# Nanobody edits against a Clostridium tetani MerR family regulator

The target was a MerR family transcriptional regulator from Clostridium tetani, or possibly one domain of it. Its binding site was mostly helical, with a few loop residues, and mixed acidic and basic side chains with small hydrophobic patches.

Target sequence: MIKEHKLLTGLSAKTIRFYESEDLICVKRNSNTYREYDDKNIDELRRIKILRKLDVLISKIKELNDGKTSLHDIFQAELKKLDENQLNLELKKSIIKLFLIIPLF

Starting nanobody: QVQLQESGGGLVQAGGSLRLSCAASGSTSSIEDEGWYRQAPGKEREFVAAISSGGSTDYRDSVKGRFTISRDNAKNTVYLQMNSLKPEDTAVYYCAADVDENGDYSRYWGQGTQVTVSS

Predicted starting complex, target first:
């Protein structure tokens, strides 16, 4: 039940309920009104976990589920952003290295 | 343990502009995403805009090109610049912060600020 899905996904029950409340997954109820997670739900939760770890917005995951975007486009956008951040970090490091040689005013 | 305070709402004529602010306090280092939602009377709260900690943004289609979300990390404040406002933008606007506290993911909400766009 709830413990079983945590073992399979590594997500807390609170986090899974948050994703359900955001309509990122649809979880069926059994005859006792308890949530019943199927294999589709487990796969969906694993995908969400990876995307969230990569800093993909909840709204963008919703667009993916609605067919308005693709994983390819999401990952390309994230790579472009990471490349821009890397360039900015390299510039900052270069400036600092210069000031380590030249005394600051 | 995050508190959010919106400001900048008000009454404006169609075609006008407003800038909403959302000041965050408390455990702000745990915030991963921030965003704006809105709720008109008798309707469900709906997504408007979001910004990630890495600077990625997303917008509801109906506001793209008119609204801009931005963040000032030094002030722990997120802004929503709303231009070319329409009567259908009338709603209570809520700031939201998505927080990861030791693997427990949750969303915190502000109290809301009213935006009224007259025709």
């Amino acid at each position: 039940m709830i413990k079983e899905h945590k073992l399979l996904t590594g997500l807390s029950a609170k986090t899974i309920r948050f994703y359900e409340s955001e309509d990122l997954i649809c979880v069926k109820r059994n005859s006792n009104t308890y949530r019943e997670y199927d294999d589709k739900n487990i796969d969906e939760l694993r995908r969400i976990k990876i995307l969230r770890k990569l800093d993909v917005l909840i709204s963008k995951i919703k667009e993916l589920n609605d067919g308005k975007t693709s994983l390819h486009d999401i990952f390309q956008a994230e790579l472009k952003k990471l490349d821009e951040n890397q360039l900015n970090l390299e510039l900052k490091k270069s400036i600092i290295k210069l000031f380590l040689i030249i005394p600051l005013f | 343990q995050v508190q959010l305070q919106e400001s900048g709402g008000g009454l404006v004529q169609a075609g006008g502009s407003l800038r909403l602010s959302c000041a965050a306090s408390g455990s702000t280092s745990s915030i991963e995403d921030e965003g704006w939602y809105r709720q008109a009377p008798g309707k469900e709260r709906e997504f408007v805009a979001a910004i990630s900690s890495g600077g990625s943004t997303d917008y509801r289609d109906s506001v793209k090109g008119r609204f801009t979300i931005s963040r000032d990390n030094a002030k722990n404040t997120v802004y929503l610049q709303m231009n070319s406002l329409k009567p259908e933008d009338t709603a209570v606007y809520y700031c939201a912060a998505d927080v990861d506290e030791n693997g427990d993911y949750s969303r915190y909400w502000g109290q809301g600020t009213q935006v009224t766009v007259s025709s």

All structures and outcomes here were computed, and no experiment supports these predictions of binding. Numbering is sequential along each chain and follows no antibody scheme.

In the starting model, the nanobody's CDR1 paired with target Arg52, CDR2 lay along the target from Asp55 to Glu63, and CDR3 covered the stretch from Ser12 to Glu22. Each mutant was made from the best design so far, called the baseline, and compared with it.

## Arginine in place of Gly54

With arginine in place of Gly54 in CDR2, the mutant ranked level with the baseline and was not kept. Glycine's backbone had hydrogen-bonded to target Asp55, whereas arginine rested against that residue and formed a salt bridge. Binder Ser56 gained a hydrogen bond to the same aspartate, but binder Ser52 lost its packing against target Leu57, so gains and losses may have cancelled.

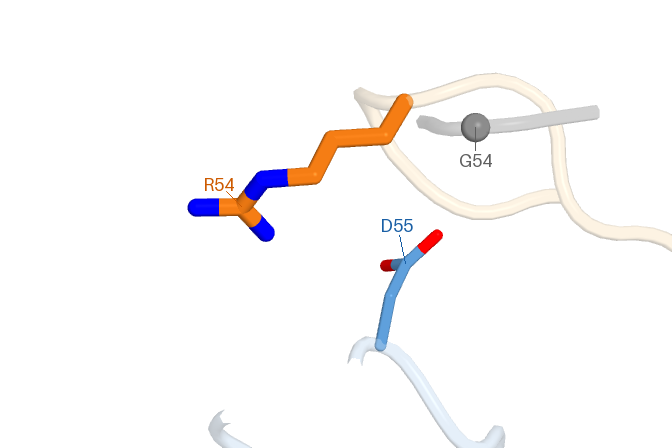
Arginine in place of Gly54 beside target Asp55, with the old residue in gray, the new in orange and the target in blue. These views use one predicted model apiece and draw its polar contacts as dashes; only those that persist from model to model count as bonds in the text.

## Tyrosine in place of Asp58

Tyrosine in place of Asp58 in CDR2 ranked far worse. Aspartate had made a hydrogen bond to target Ser59 and a salt bridge to target Lys60, though it sat near the like charge of target Glu63. The mutant could not be placed reliably, perhaps because an aromatic ring was too bulky for this polar spot.

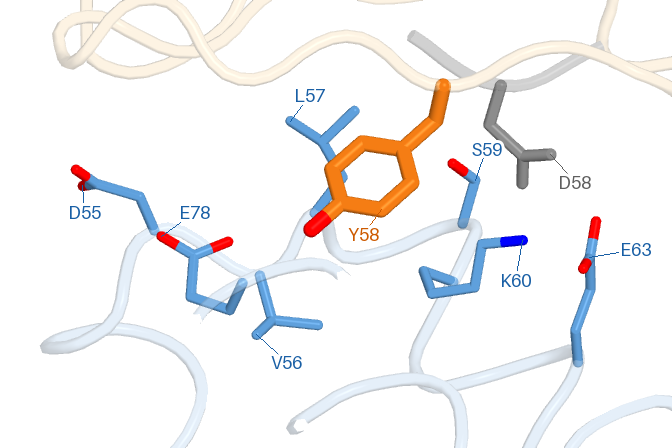
Tyrosine in place of Asp58, with target residues including Ser59, Lys60 and Glu63.

## Asparagine in place of Asp33

The mutant with asparagine in place of Asp33 in CDR1 was expected to be a weaker binder. Aspartate had formed a salt bridge with target Arg52 and touched target Leu57, while lying close to the target's acidic Asp55. No dependable binding geometry emerged for the mutant. Since asparagine is similar in size but neutral, the charge probably helped more than it repelled.

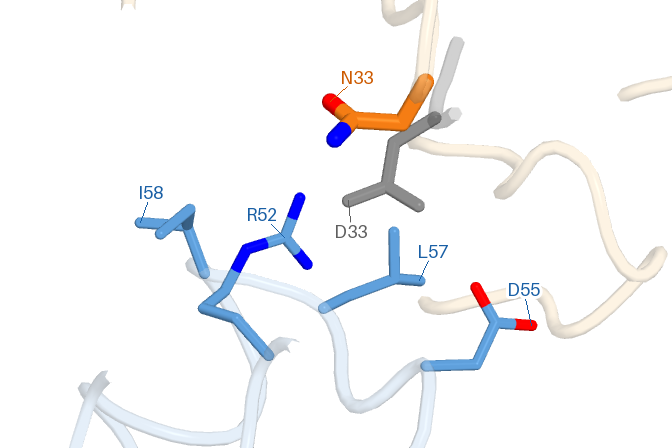
Asparagine in place of Asp33, with target Arg52, Asp55, Leu57 and Ile58.

## Lysine in place of Asp58

Lysine in place of Asp58 underperformed badly in silico, leaving the nanobody's position uncertain. A positive charge might have suited target Glu63, but it gave up aspartate's salt bridge to target Lys60. Repulsion from that lysine, or the extra length, could explain the loss.

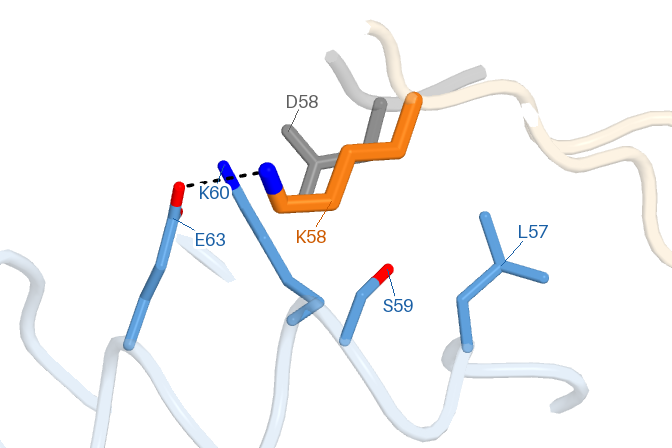
Lysine in place of Asp58, with target Leu57, Ser59, Lys60 and Glu63.

## Asparagine in place of Asp58

Asparagine in place of Asp58 ranked better, and this mutant became the baseline. The salt bridge was gone, but the amide hydrogen-bonded to target Ser59, Lys60 and Glu63. An amide both donates and accepts hydrogen bonds, so it apparently turned a repelling glutamate into a partner without adding bulk.

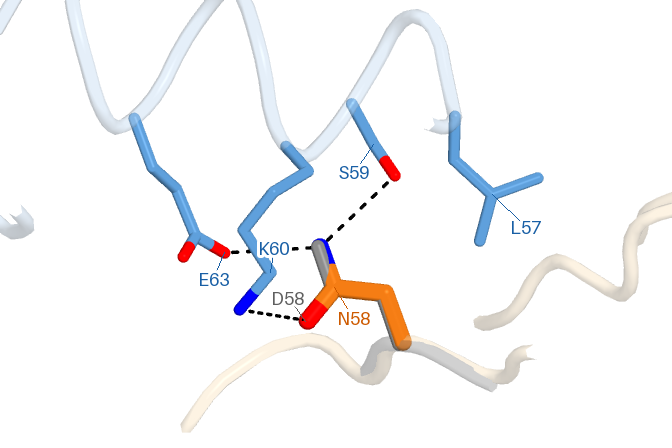
Asparagine in place of Asp58, with target Leu57, Ser59, Lys60 and Glu63.

## Methionine in place of Tyr105

Methionine in place of Tyr105 in CDR3 outperformed the baseline in silico and was carried forward. It preserved the backbone hydrogen bond to target Thr15 and the packing against target Thr15 and Phe18, but dropped tyrosine's hydrogen bond to target Arg52. The contacts alone did not explain the gain, although a flexible nonpolar chain may have fitted the patch more comfortably.

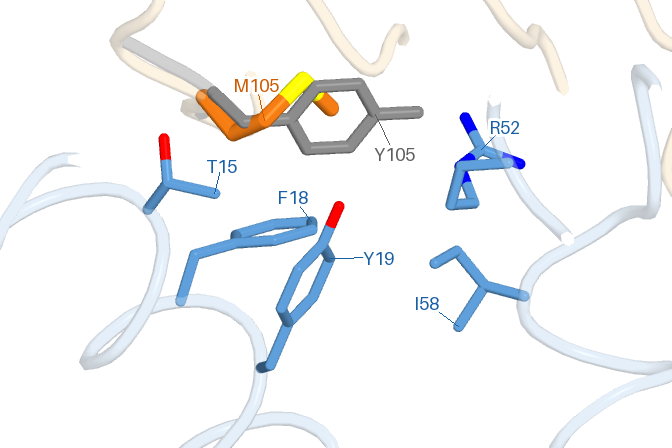
Methionine in place of Tyr105, with target residues including Thr15, Phe18 and Arg52.

## Arginine in place of Asn58

With arginine in place of Asn58, the nanobody was expected to be a much weaker binder. Asparagine had bonded to target Ser59, Lys60 and Glu63, whereas arginine yielded no trustworthy complex. As with lysine, length or positive charge was a plausible cause.

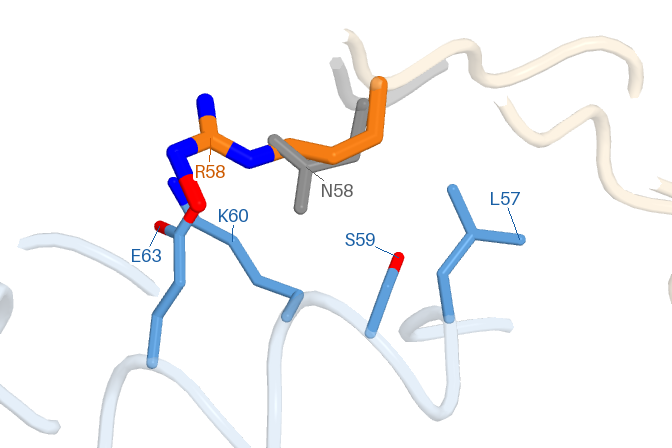
Arginine in place of Asn58, with target Leu57, Ser59, Lys60 and Glu63.

## Leucine in place of Ser106

Leucine in place of Ser106 in CDR3 left the ranking essentially unchanged, so serine stayed. Serine had only grazed target Lys14 and Phe18, and leucine made no lasting contact. Its added hydrophobic surface seemingly found nothing to cover.

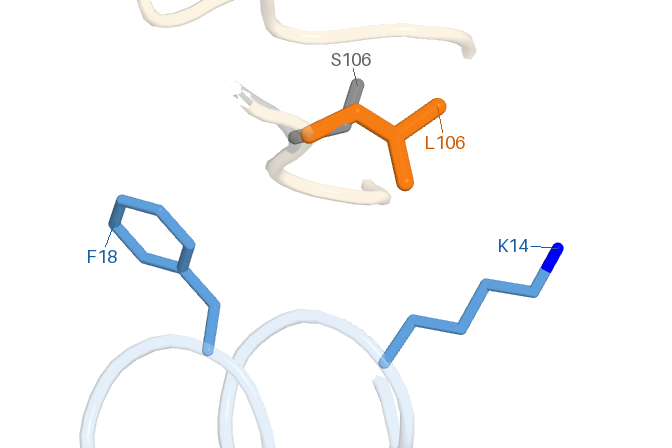
Leucine in place of Ser106, with target Lys14 and Phe18.

## Isoleucine in place of Met105

Isoleucine in place of Met105 ranked on a par with the baseline and was not adopted. It retained the backbone bond to target Thr15 and the packing against target Thr15 and Phe18, and also reached target Tyr19. Binder Ser106 gained a hydrogen bond to target Lys14. The extra contacts brought no clear advantage, suggesting that either nonpolar side chain served this patch adequately.

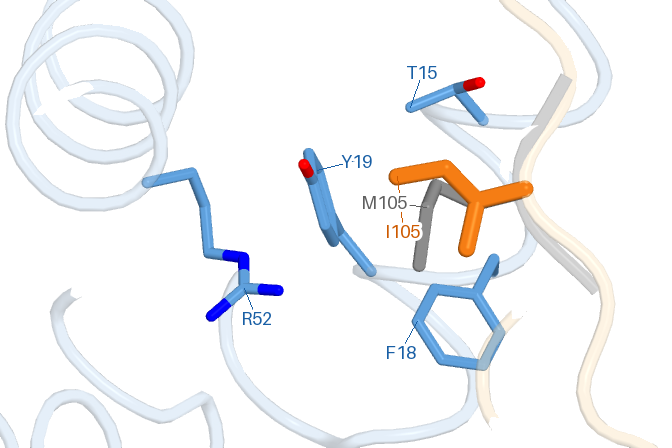
Isoleucine in place of Met105, with target Thr15, Phe18, Tyr19 and Arg52.

## Glycine in place of Asp98

Glycine in place of Asp98 in CDR3 underperformed in silico. Aspartate had merely brushed target Phe18 and Ile58, and glycine held no contact. Binder Asp33 also ceased to sit near the like charge of target Asp55, so the contacts did not account for the decline. Glycine may have loosened the base of the loop.

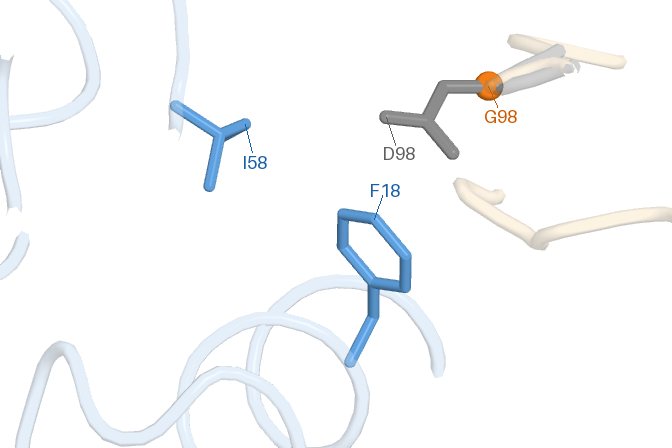
Glycine in place of Asp98, with target Phe18 and Ile58.

## Isoleucine in place of Arg107

The mutant with isoleucine in place of Arg107 in CDR3 ranked about the same, and the baseline stood. Arginine had lain against target Phe18 and formed a salt bridge with target Glu22, while isoleucine hardly reached either. Shifts elsewhere may have compensated: binder Asp98 settled against target Phe18, and binder Asp33 bonded to the backbone of target Ile58 and no longer lay close to target Asp55.

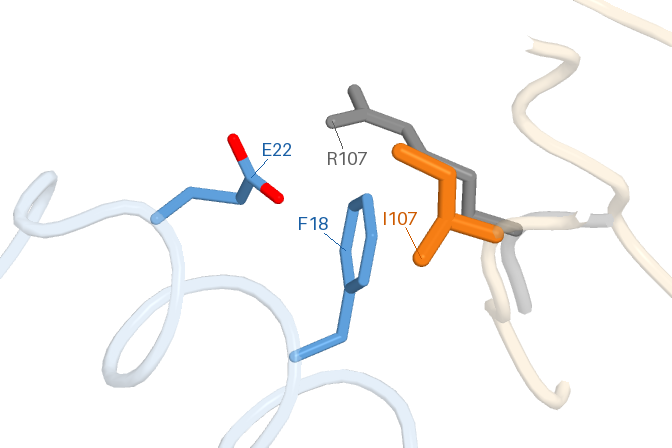
Isoleucine in place of Arg107, with target Phe18 and Glu22.

## Arginine in place of Tyr59

Arginine in place of the binder's Tyr59 in CDR2 made no appreciable difference in silico and was set aside. Both side chains had only marginal contact with target Glu63, and arginine formed no salt bridge. Binder Ser106 picked up a hydrogen bond to target Lys14, again without evident benefit.

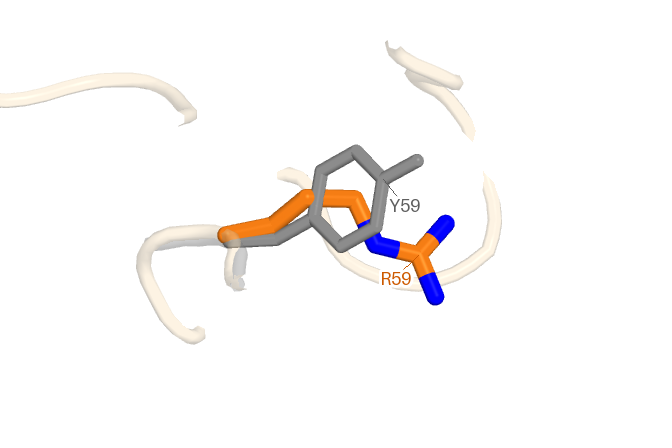
Arginine in place of Tyr59, with no target residue near enough to be drawn.

## Glycine in place of Glu32

With glycine in place of Glu32 in CDR1, the mutant was expected to bind about as well as the baseline and was not retained. Glutamate's salt bridge to target Arg52 vanished with nothing replacing it. It may have been dispensable because binder Asp33 still paired with that arginine.

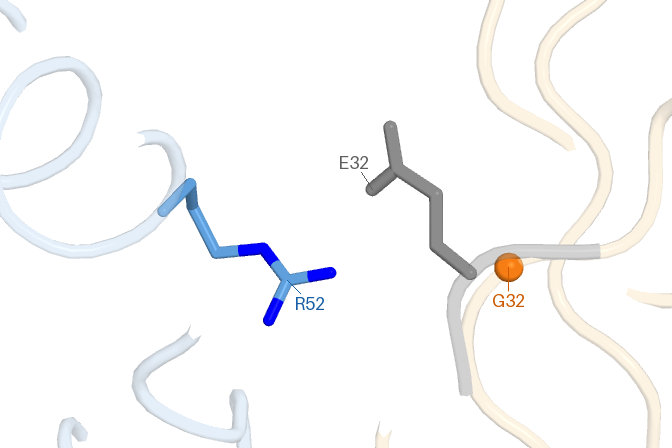
Glycine in place of Glu32, with target Arg52.

## Tyrosine in place of Asn58

Tyrosine in place of Asn58 ranked far worse than the baseline. It removed the amide that had bonded to target Ser59, Lys60 and Glu63, and no reliable placement resulted. Tyrosine is uncharged, so size seemed the likeliest fault it shared with lysine and arginine.

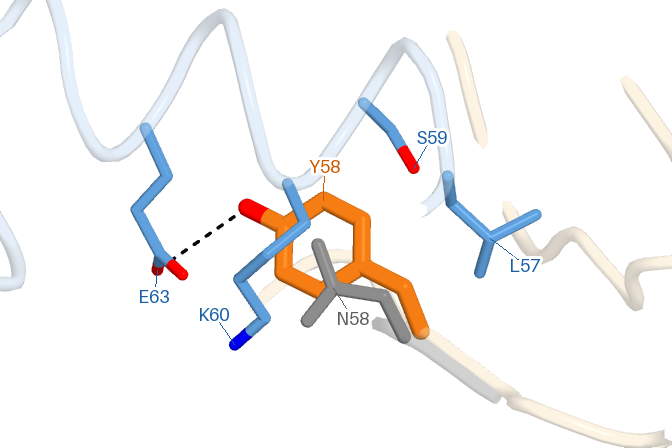
Tyrosine in place of Asn58, with target Leu57, Ser59, Lys60 and Glu63.

## Lysine in place of Arg107

Lysine in place of Arg107 was expected to give a stronger binder and joined the baseline. Lysine kept the salt bridge to target Glu22 and packed against that residue instead of target Phe18. Binder Asp98 and Asp33 shifted their contacts as they had with isoleucine, and binder Ser53 regained a hydrogen bond to target Asp55 seen in the starting model. Removing arginine's broad tip may have allowed the shared adjustments, with only lysine also preserving the charge pair.

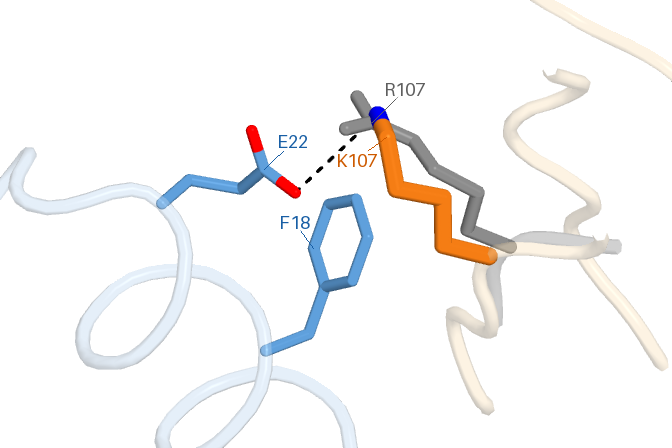
Lysine in place of Arg107, with target Phe18 and Glu22.

## Aspartate in place of Asn58

Aspartate in place of Asn58, a return to the starting residue, ranked worse. It kept the bond to target Ser59 and restored the salt bridge to target Lys60, but faced target Glu63 with a like charge instead of a hydrogen bond. Binder Ser53 also lost its bond to target Asp55. The preference for the amide thus held in the newer background.

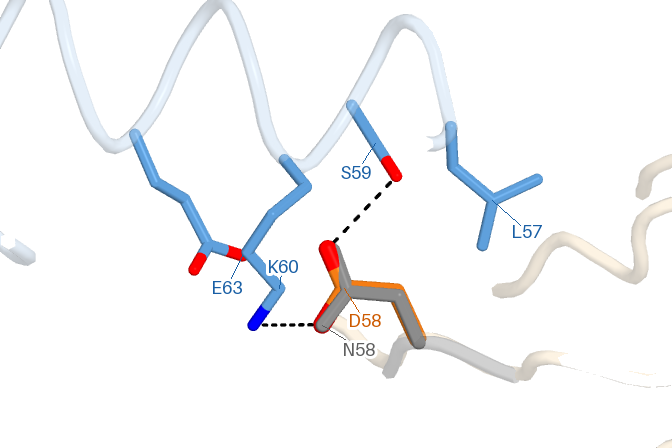
Aspartate in place of Asn58, with target Leu57, Ser59, Lys60 and Glu63.

## Lysine in place of Ser56

Lysine in place of Ser56 in CDR2 roughly matched the baseline in silico and was not kept. Serine had hydrogen-bonded to target Lys81. Lysine instead bonded to the backbone of target Leu54, leaned on target Asp55 and formed a salt bridge with target Glu78. The cost of ordering a long, flexible chain may have offset these contacts.

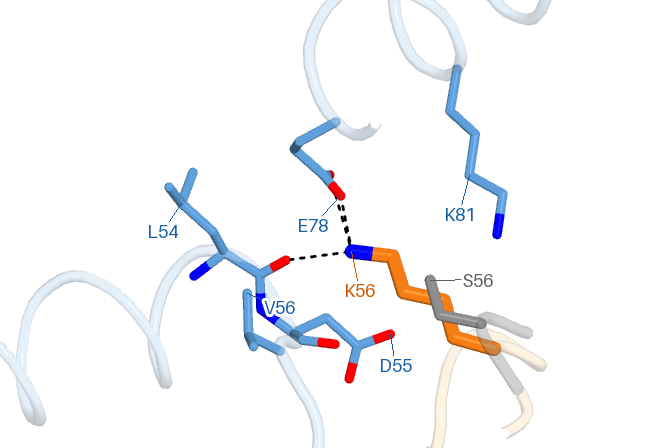
Lysine in place of Ser56, with target residues including Leu54, Asp55, Glu78 and Lys81.

## Glycine in place of Ser106

Glycine in place of Ser106 ranked much like the baseline, which was retained. By this stage serine hydrogen-bonded to target Lys14, whereas glycine only skimmed target Phe18. Together with the leucine mutant, this suggested that the side chain contributed little.

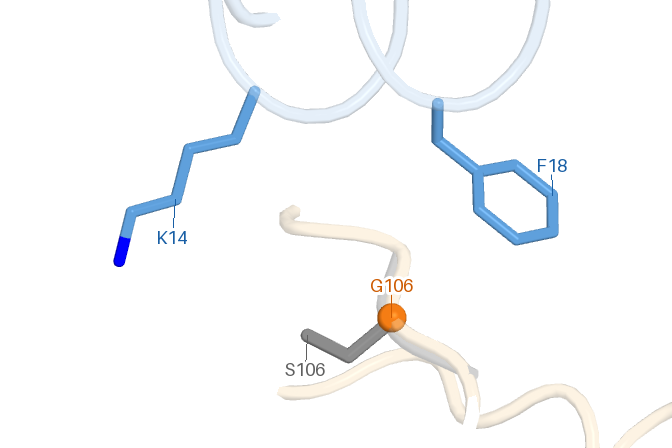
Glycine in place of Ser106, with target Lys14 and Phe18.

## The final design and what the predictions favored

The best design carried asparagine in place of Asp58, methionine in place of Tyr105 and lysine in place of Arg107. It ranked far better than the starting nanobody, and its interface was predicted with moderate confidence.

Final sequence: QVQLQESGGGLVQAGGSLRLSCAASGSTSSIEDEGWYRQAPGKEREFVAAISSGGSTNYRDSVKGRFTISRDNAKNTVYLQMNSLKPEDTAVYYCAADVDENGDMSKYWGQGTQVTVSS

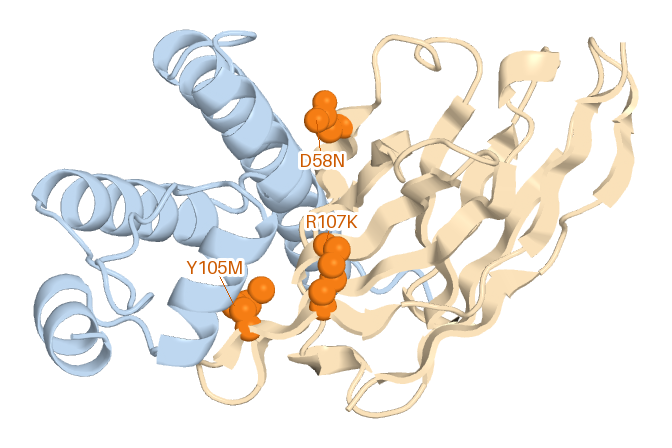
The final complex, with the target in pale blue, the binder in pale orange and the changed side chains as orange spheres.

In CDR1, the predictions favored a negative charge at binder position 33, facing target Arg52. In CDR3 they favored methionine or isoleucine at 105, against target Thr15 and Phe18, and lysine at 107, opposite target Glu22. In CDR2 they favored a compact, neutral amide at 58, among target Ser59, Lys60 and Glu63. Binder Phe47, Ala50, Ser52, Ser53, Gly103 and Asp104 also lined the modelled interface but were never varied.

The edits tried at binder positions 32, 54, 56, 59 and 106 changed little, even when they added a salt bridge. The predictions argued against neutralizing Asp33, against glycine at 98 and, most strongly, against long or bulky side chains at 58.